# A minibinder against ComFB, mutation by mutation

A phenylalanine in a largely hydrophobic loop is the landmark of this site on the late competence development protein ComFB, from Thermodesulfobacteriota.

Target: MTSSRRSEDRYQFLGVDLSAIRNRNEFRVIRHLPEILSEYPEVEQNLVNIQDIYALALNLLPARYTQQFSIVLKDPVSSDRVRDALRQAVERVRDNPTGPARQYEME

Starting 71-residue binder: SPPSPFQRAFLRLYYRLKRRYRGNRTVQAFLDYVRYEVMRDPALARLKPEDLEDLREQVEEVAEKRAALAQ

Predicted starting complex, target first:
Amino acid sequence: MTSSRRSEDRYQFLGVDLSAIRNRNEFRVIRHLPEILSEYPEVEQNLVNIQDIYALALNLLPARYTQQFSIVLKDPVSSDRVRDALRQAVERVRDNPTGPARQYEME
Amino acid sequence: SPPSPFQRAFLRLYYRLKRRYRGNRTVQAFLDYVRYEVMRDPALARLKPEDLEDLREQVEEVAEKRAALAQ
Repeated sequence: MTSSRRSEDRYQFLGVDLSAIRNRNEFRVIRHLPEILSEYPEVEQNLVNIQDIYALALNLLPARYTQQFSIVLKDPVSSDRVRDALRQAVERVRDNPTGPARQYEME
Repeated sequence: SPPSPFQRAFLRLYYRLKRRYRGNRTVQAFLDYVRYEVMRDPALARLKPEDLEDLREQVEEVAEKRAALAQ
């Protein structure tokens, strides 16, 4: 009942709910966030930075959606690679802050 | 060559799941396929044991789905 408040219609196709199909790297990136952020104390842990780091790290990793009843064994994404993607993402946010209000104010 | 640390961690998972799904031929065949692929792939052999978590989640999810179909 309460979950129906989402825009579930746009995730439905012929009565099939697609909202549960997610990139498997999402949880892996989340799991490593505390470790990697602790390596960059100069980066403020606010909403914008955390969301940008998360999005950038996911874009640096190959997408990992799995078909029902199968597993993906080819070209494994190691935890070292996840951590490396996160470090690159944090460094990009550190070096290129993209907060919309800050960007417009500086002009 | 002897199994890597990752492959040894996988074998522990494999035998646990073989026992859990004892009597389910579809799940047994699936687990045997995964074992075959994991034990022969050099890229997987070079993974660290911590990397098993992602594979474990995938294997457990598929095994449960296949077991539900056999019901």

That phenylalanine is the target's F69, followed by I71, L73 and P76. Nearby target helices present R24, R28, R31, S79, D80 and R83. The binder's fourth helix spans both regions, while its second and third help cover the loop. All structures and binding effects here are computed rather than measured. Each variant is compared with the reference, the best design so far.

## R66I and L69W

Given R66I and L69W, the model expects essentially unaltered binding. Binder I66 trades arginine's hydrogen bond to the target's F69 backbone for nonpolar contact, and W69 rests against that phenylalanine as leucine did. The starting design remains the reference.

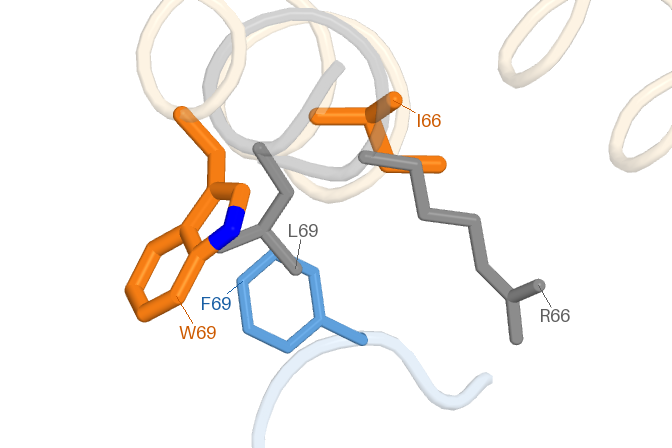
R66I and L69W beside target F69, with old side chains gray, new ones orange and target residues blue. Dashes in these pictures mark polar contacts in a single prediction; a bond that most other predictions lack is treated as absent in the text.

## D51F and L55F

I'd call D51F with L55F a heavy loser for predicted binding. In the reference, binder D51 hydrogen-bonds to the side chain and backbone of target S79, and L55 meets target L73. The variant cannot be placed reliably, so lost hydrogen bonds and crowding are only plausible explanations.

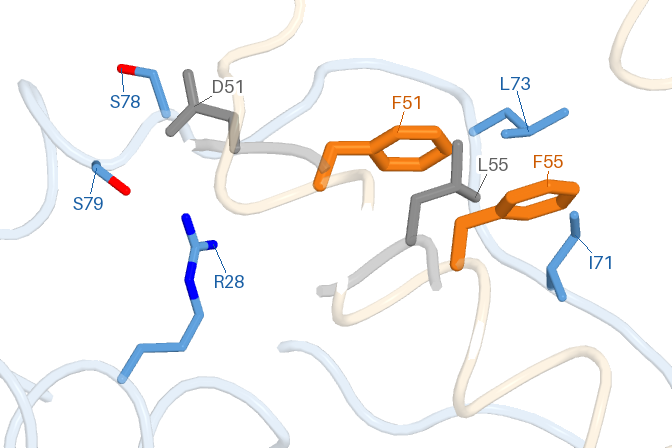
D51F and L55F laid onto the reference pose, with target R28, I71, L73, S78 and S79.

## D51N, Q58R and L69V

The D51N, Q58R, L69V variant's predicted affinity falls sharply, and no dependable binding mode emerges. Asparagine removes the charge beside target S79, arginine adds a positive charge near target R24, and valine offers target F69 less surface. Any of these could contribute.

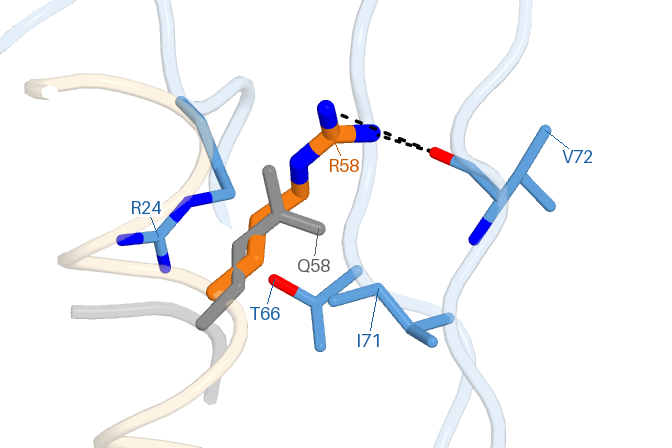
Q58R with target R24, T66, I71 and V72.

## A43N and Q58G

With A43N and Q58G, modelled affinity holds, and the reference stays. Binder N43 still meets target P76, while G58 gives up glutamine's hydrogen bond to the target's V72 backbone. That bond seems dispensable, although a new salt bridge from binder D51 to target R28 may compensate.

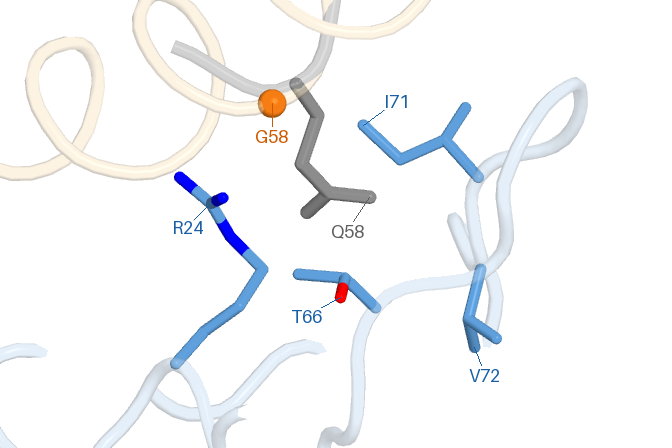
Q58G with target R24, T66, I71 and V72.

## A43M and V62M

Here we examine A43M and V62M, which diminish predicted binding. Binder M43 loses alanine's contact with target P76, and M62 keeps target F69 and S70 but loses I71. The longer side chains apparently fit less well, though I can't apportion the cost.

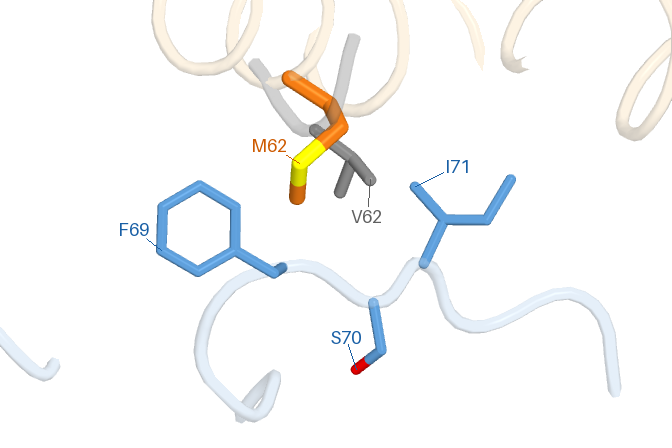
V62M with target F69, S70 and I71.

## L44Y and R66Y

Given L44Y and R66Y, the model expects improved binding. Binder Y44 retains target L73 and P76 and adds a hydrogen bond to the L73 backbone. Y66 preserves the bond to the target's F69 backbone and also lies against that residue. Tyrosine plausibly suits a loop offering both greasy side chains and accessible backbone. Either mutation could be responsible, and both enter the reference.

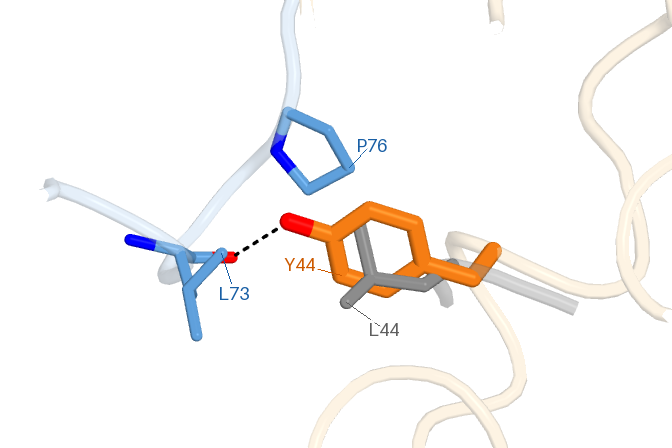
L44Y with target L73 and P76.

## D51Y, D54E and L69V

I'd call D51Y, D54E and L69V a large loss for predicted binding. No trustworthy complex results. Binder D54 pairs with target R28 in the reference, and glutamate at least keeps that charge. I suspect the bulky replacement of D51 beside target S79, but cannot exclude the other mutations.

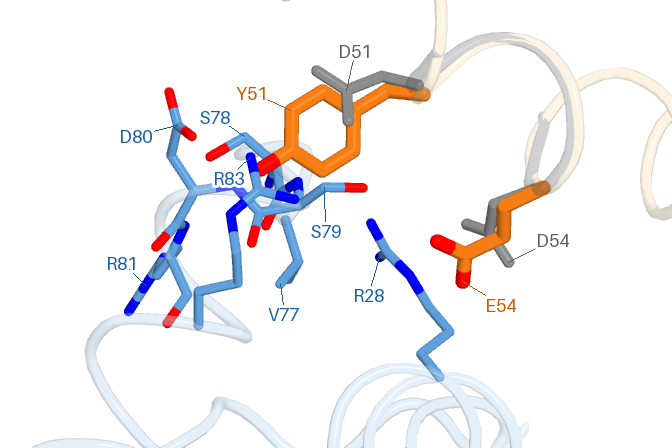
D51Y and D54E laid onto the reference pose, near target R28, S78, S79, D80 and R83.

## R12A and V59I

The R12A, V59I variant's computed affinity is maintained. Binder position 12 makes no lasting target contact before or after, and position 59 only grazes target I71 either way. This fits the unchanged result, and the variant is set aside.

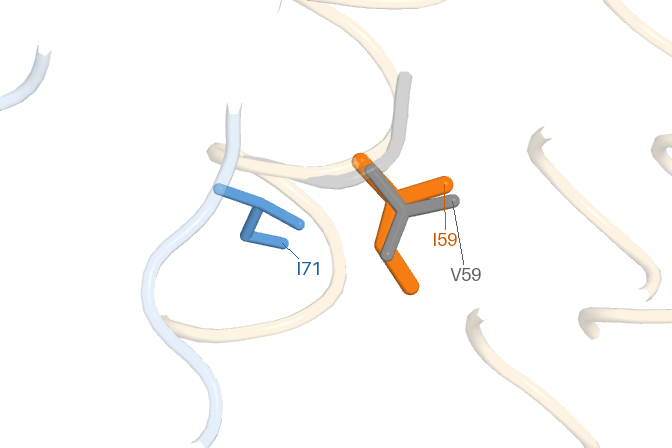
V59I with target I71.

## A9L, V59I and K65A

As a result of A9L, V59I and K65A, predicted affinity increases. Binder A65 loses lysine's hydrogen bond to target Q68 but sits against Q68 and F69. L9 stays off the interface, and I59 only brushes target I71. The contacts don't readily explain the gain. All three mutations are carried forward.

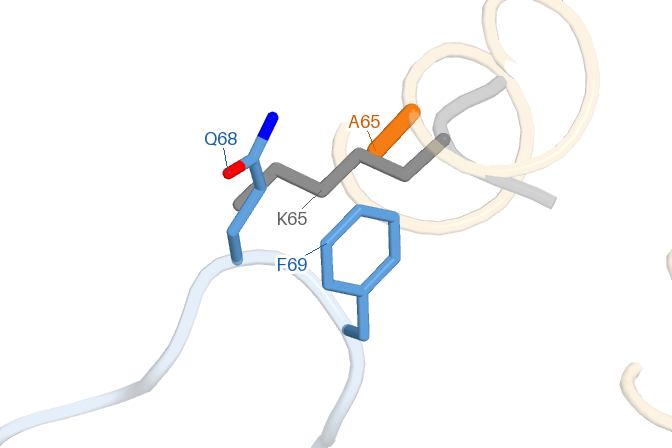
K65A with target Q68 and F69.

## F30N, E57W and L69M

Here the mutations are F30N, E57W and L69M, and modelled binding weakens. Binder N30 largely gives up phenylalanine's contact with target I71, while W57 merely skims target R24. M69 still meets target F69, but binder Y66 loses its hydrogen bond there. Poorer engagement of the loop is a reasonable reading.

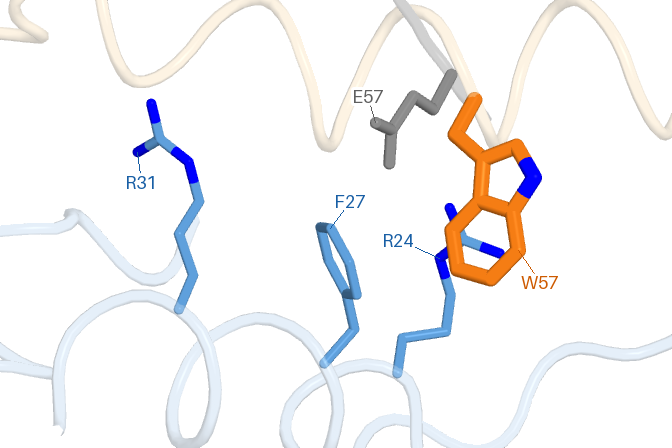
E57W with target R24, F27 and R31.

## Y44F and A65M

Given Y44F and A65M, the model expects diminished binding. Binder F44 still covers target L73 and P76 but lacks the hydroxyl that bonded to the L73 backbone. M65 keeps alanine's partners, target Q68 and F69. The missing bond is the likelier cause, though methionine's bulk may matter too.

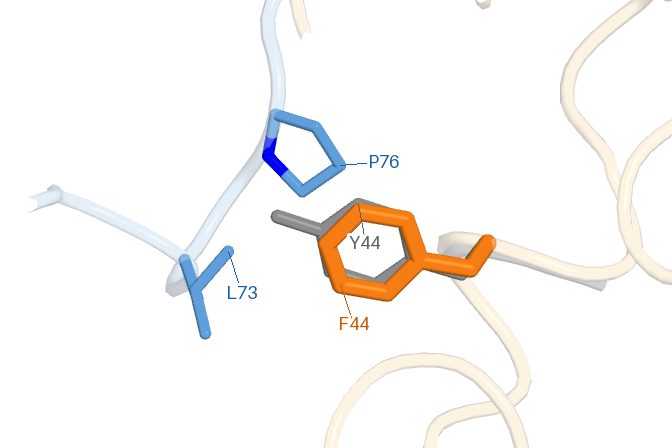
Y44F with target L73 and P76.

## I59V and L69A

I'd call I59V with L69A neutral for predicted binding, so the reference stands. Binder position 59 remains at the fringe of target I71, and even alanine at 69 reaches target F69. Neither position appears to need the larger side chain.

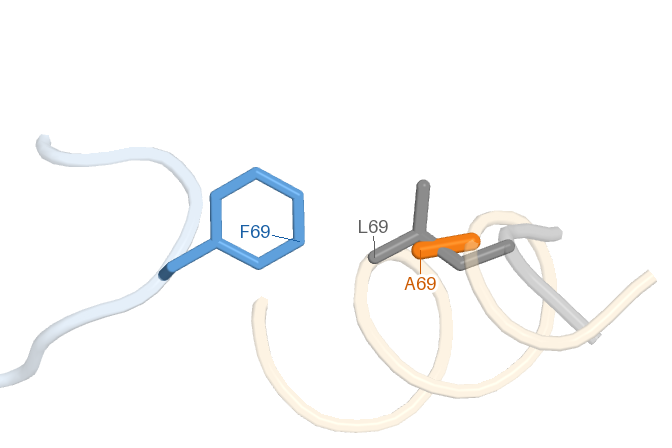
Binder L69A with target F69.

## E50L and Q58Y

The E50L, Q58Y variant's predicted affinity decreases. Binder L50 forfeits the salt bridge to target R83 and most contact with S79. Y58 gains target T66 and a hydrogen bond to the V72 backbone. Perhaps the lost charge pair outweighs those additions.

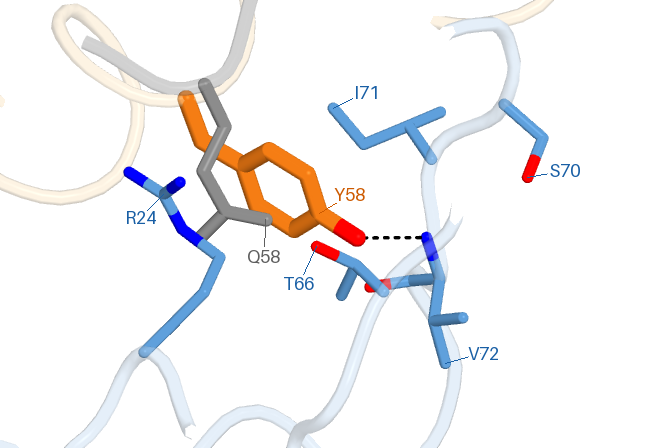
Q58Y with target R24, T66, S70, I71 and V72.

## V34R, L55Y and Q58W

As a result of V34R, L55Y and Q58W, computed affinity drops steeply, and the binder's placement becomes uncertain. Judging from the reference, arginine brings charge against target L73, while the large rings may crowd the area around target I71.

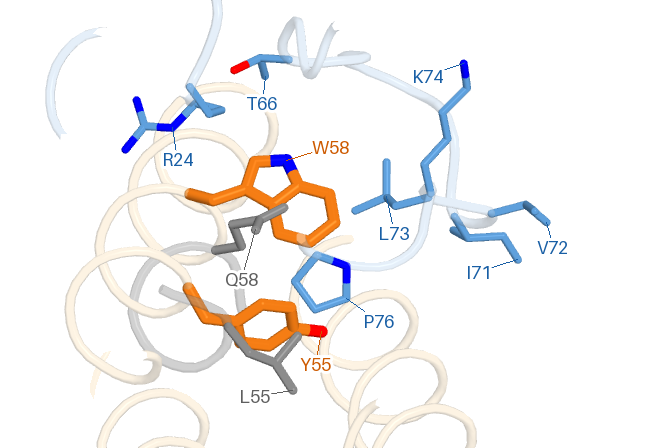
Q58W and L55Y near target R24, I71, V72 and L73.

## E50I, D51M and L55F

Here we take E50I, D51M and L55F together, and predicted binding is greatly diminished. There is no credible arrangement to inspect, but nonpolar replacements cannot reproduce the acids' bonds to target S79 and R83. Every variant replacing binder D51 fares this badly, although none changes it alone.

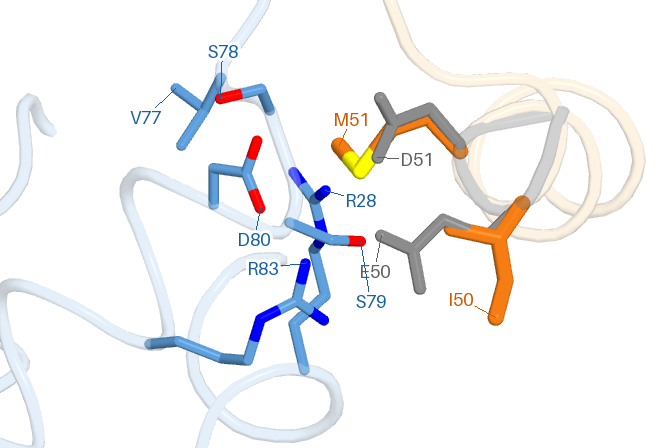
D51M and E50I laid onto the reference pose, near target R28, S78, S79, D80 and R83.

## Y33V, E57D and E61S

Given Y33V, E57D and E61S, the model expects about the same binding. Binder V33 loses target L73, S61 loses the salt bridge to target R24, and D57 remains peripheral. New bridges from binder D54 and E53 to target R24 and R31, respectively, may compensate. The reference is unchanged.

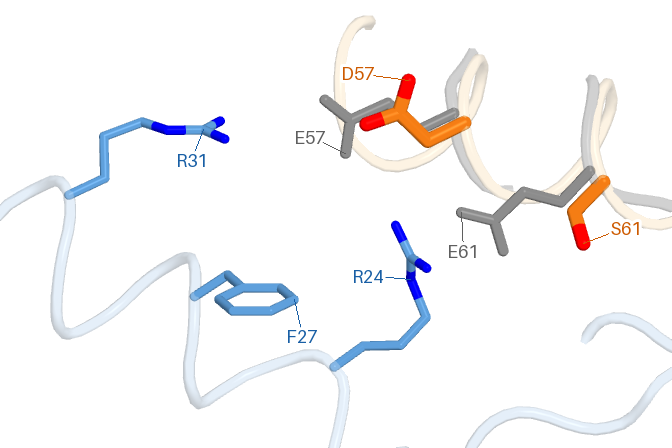
E57D and E61S with target R24, F27 and R31.

## The resulting design

The best design carries A9L, L44Y, V59I, K65A and R66Y. It is predicted to bind far better than the start, with a confidently modelled interface.

Final sequence: SPPSPFQRLFLRLYYRLKRRYRGNRTVQAFLDYVRYEVMRDPAYARLKPEDLEDLREQIEEVAEAYAALAQ

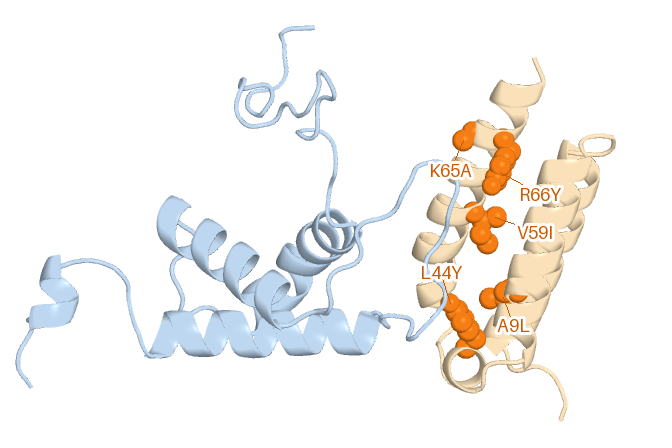
The final complex, with the target pale blue, the binder pale orange and side chains that differ from the start as orange spheres.

## What ComFB wants from a binder

Along the target's loop, the predictions favor nonpolar cover combined with hydrogen bonds to the backbone. Tyrosines at binder positions 44 and 66 supply both, at target L73 and F69 respectively. Around them, the favored design keeps F30 against target I71 and compact side chains at 34, 43, 62 and 65. Binder positions 59 and 69 appear more forgiving.

At the polar end, the predictions favor keeping the binder's acids: D51 for target S79, E50 for target R83, and carboxylates near target R24 and R28, where the exact pairing seems flexible. They argue against replacing binder D51, putting aromatic rings at 55, or enlarging Q58. Those warnings come from combined mutations, so each position's own share remains an inference.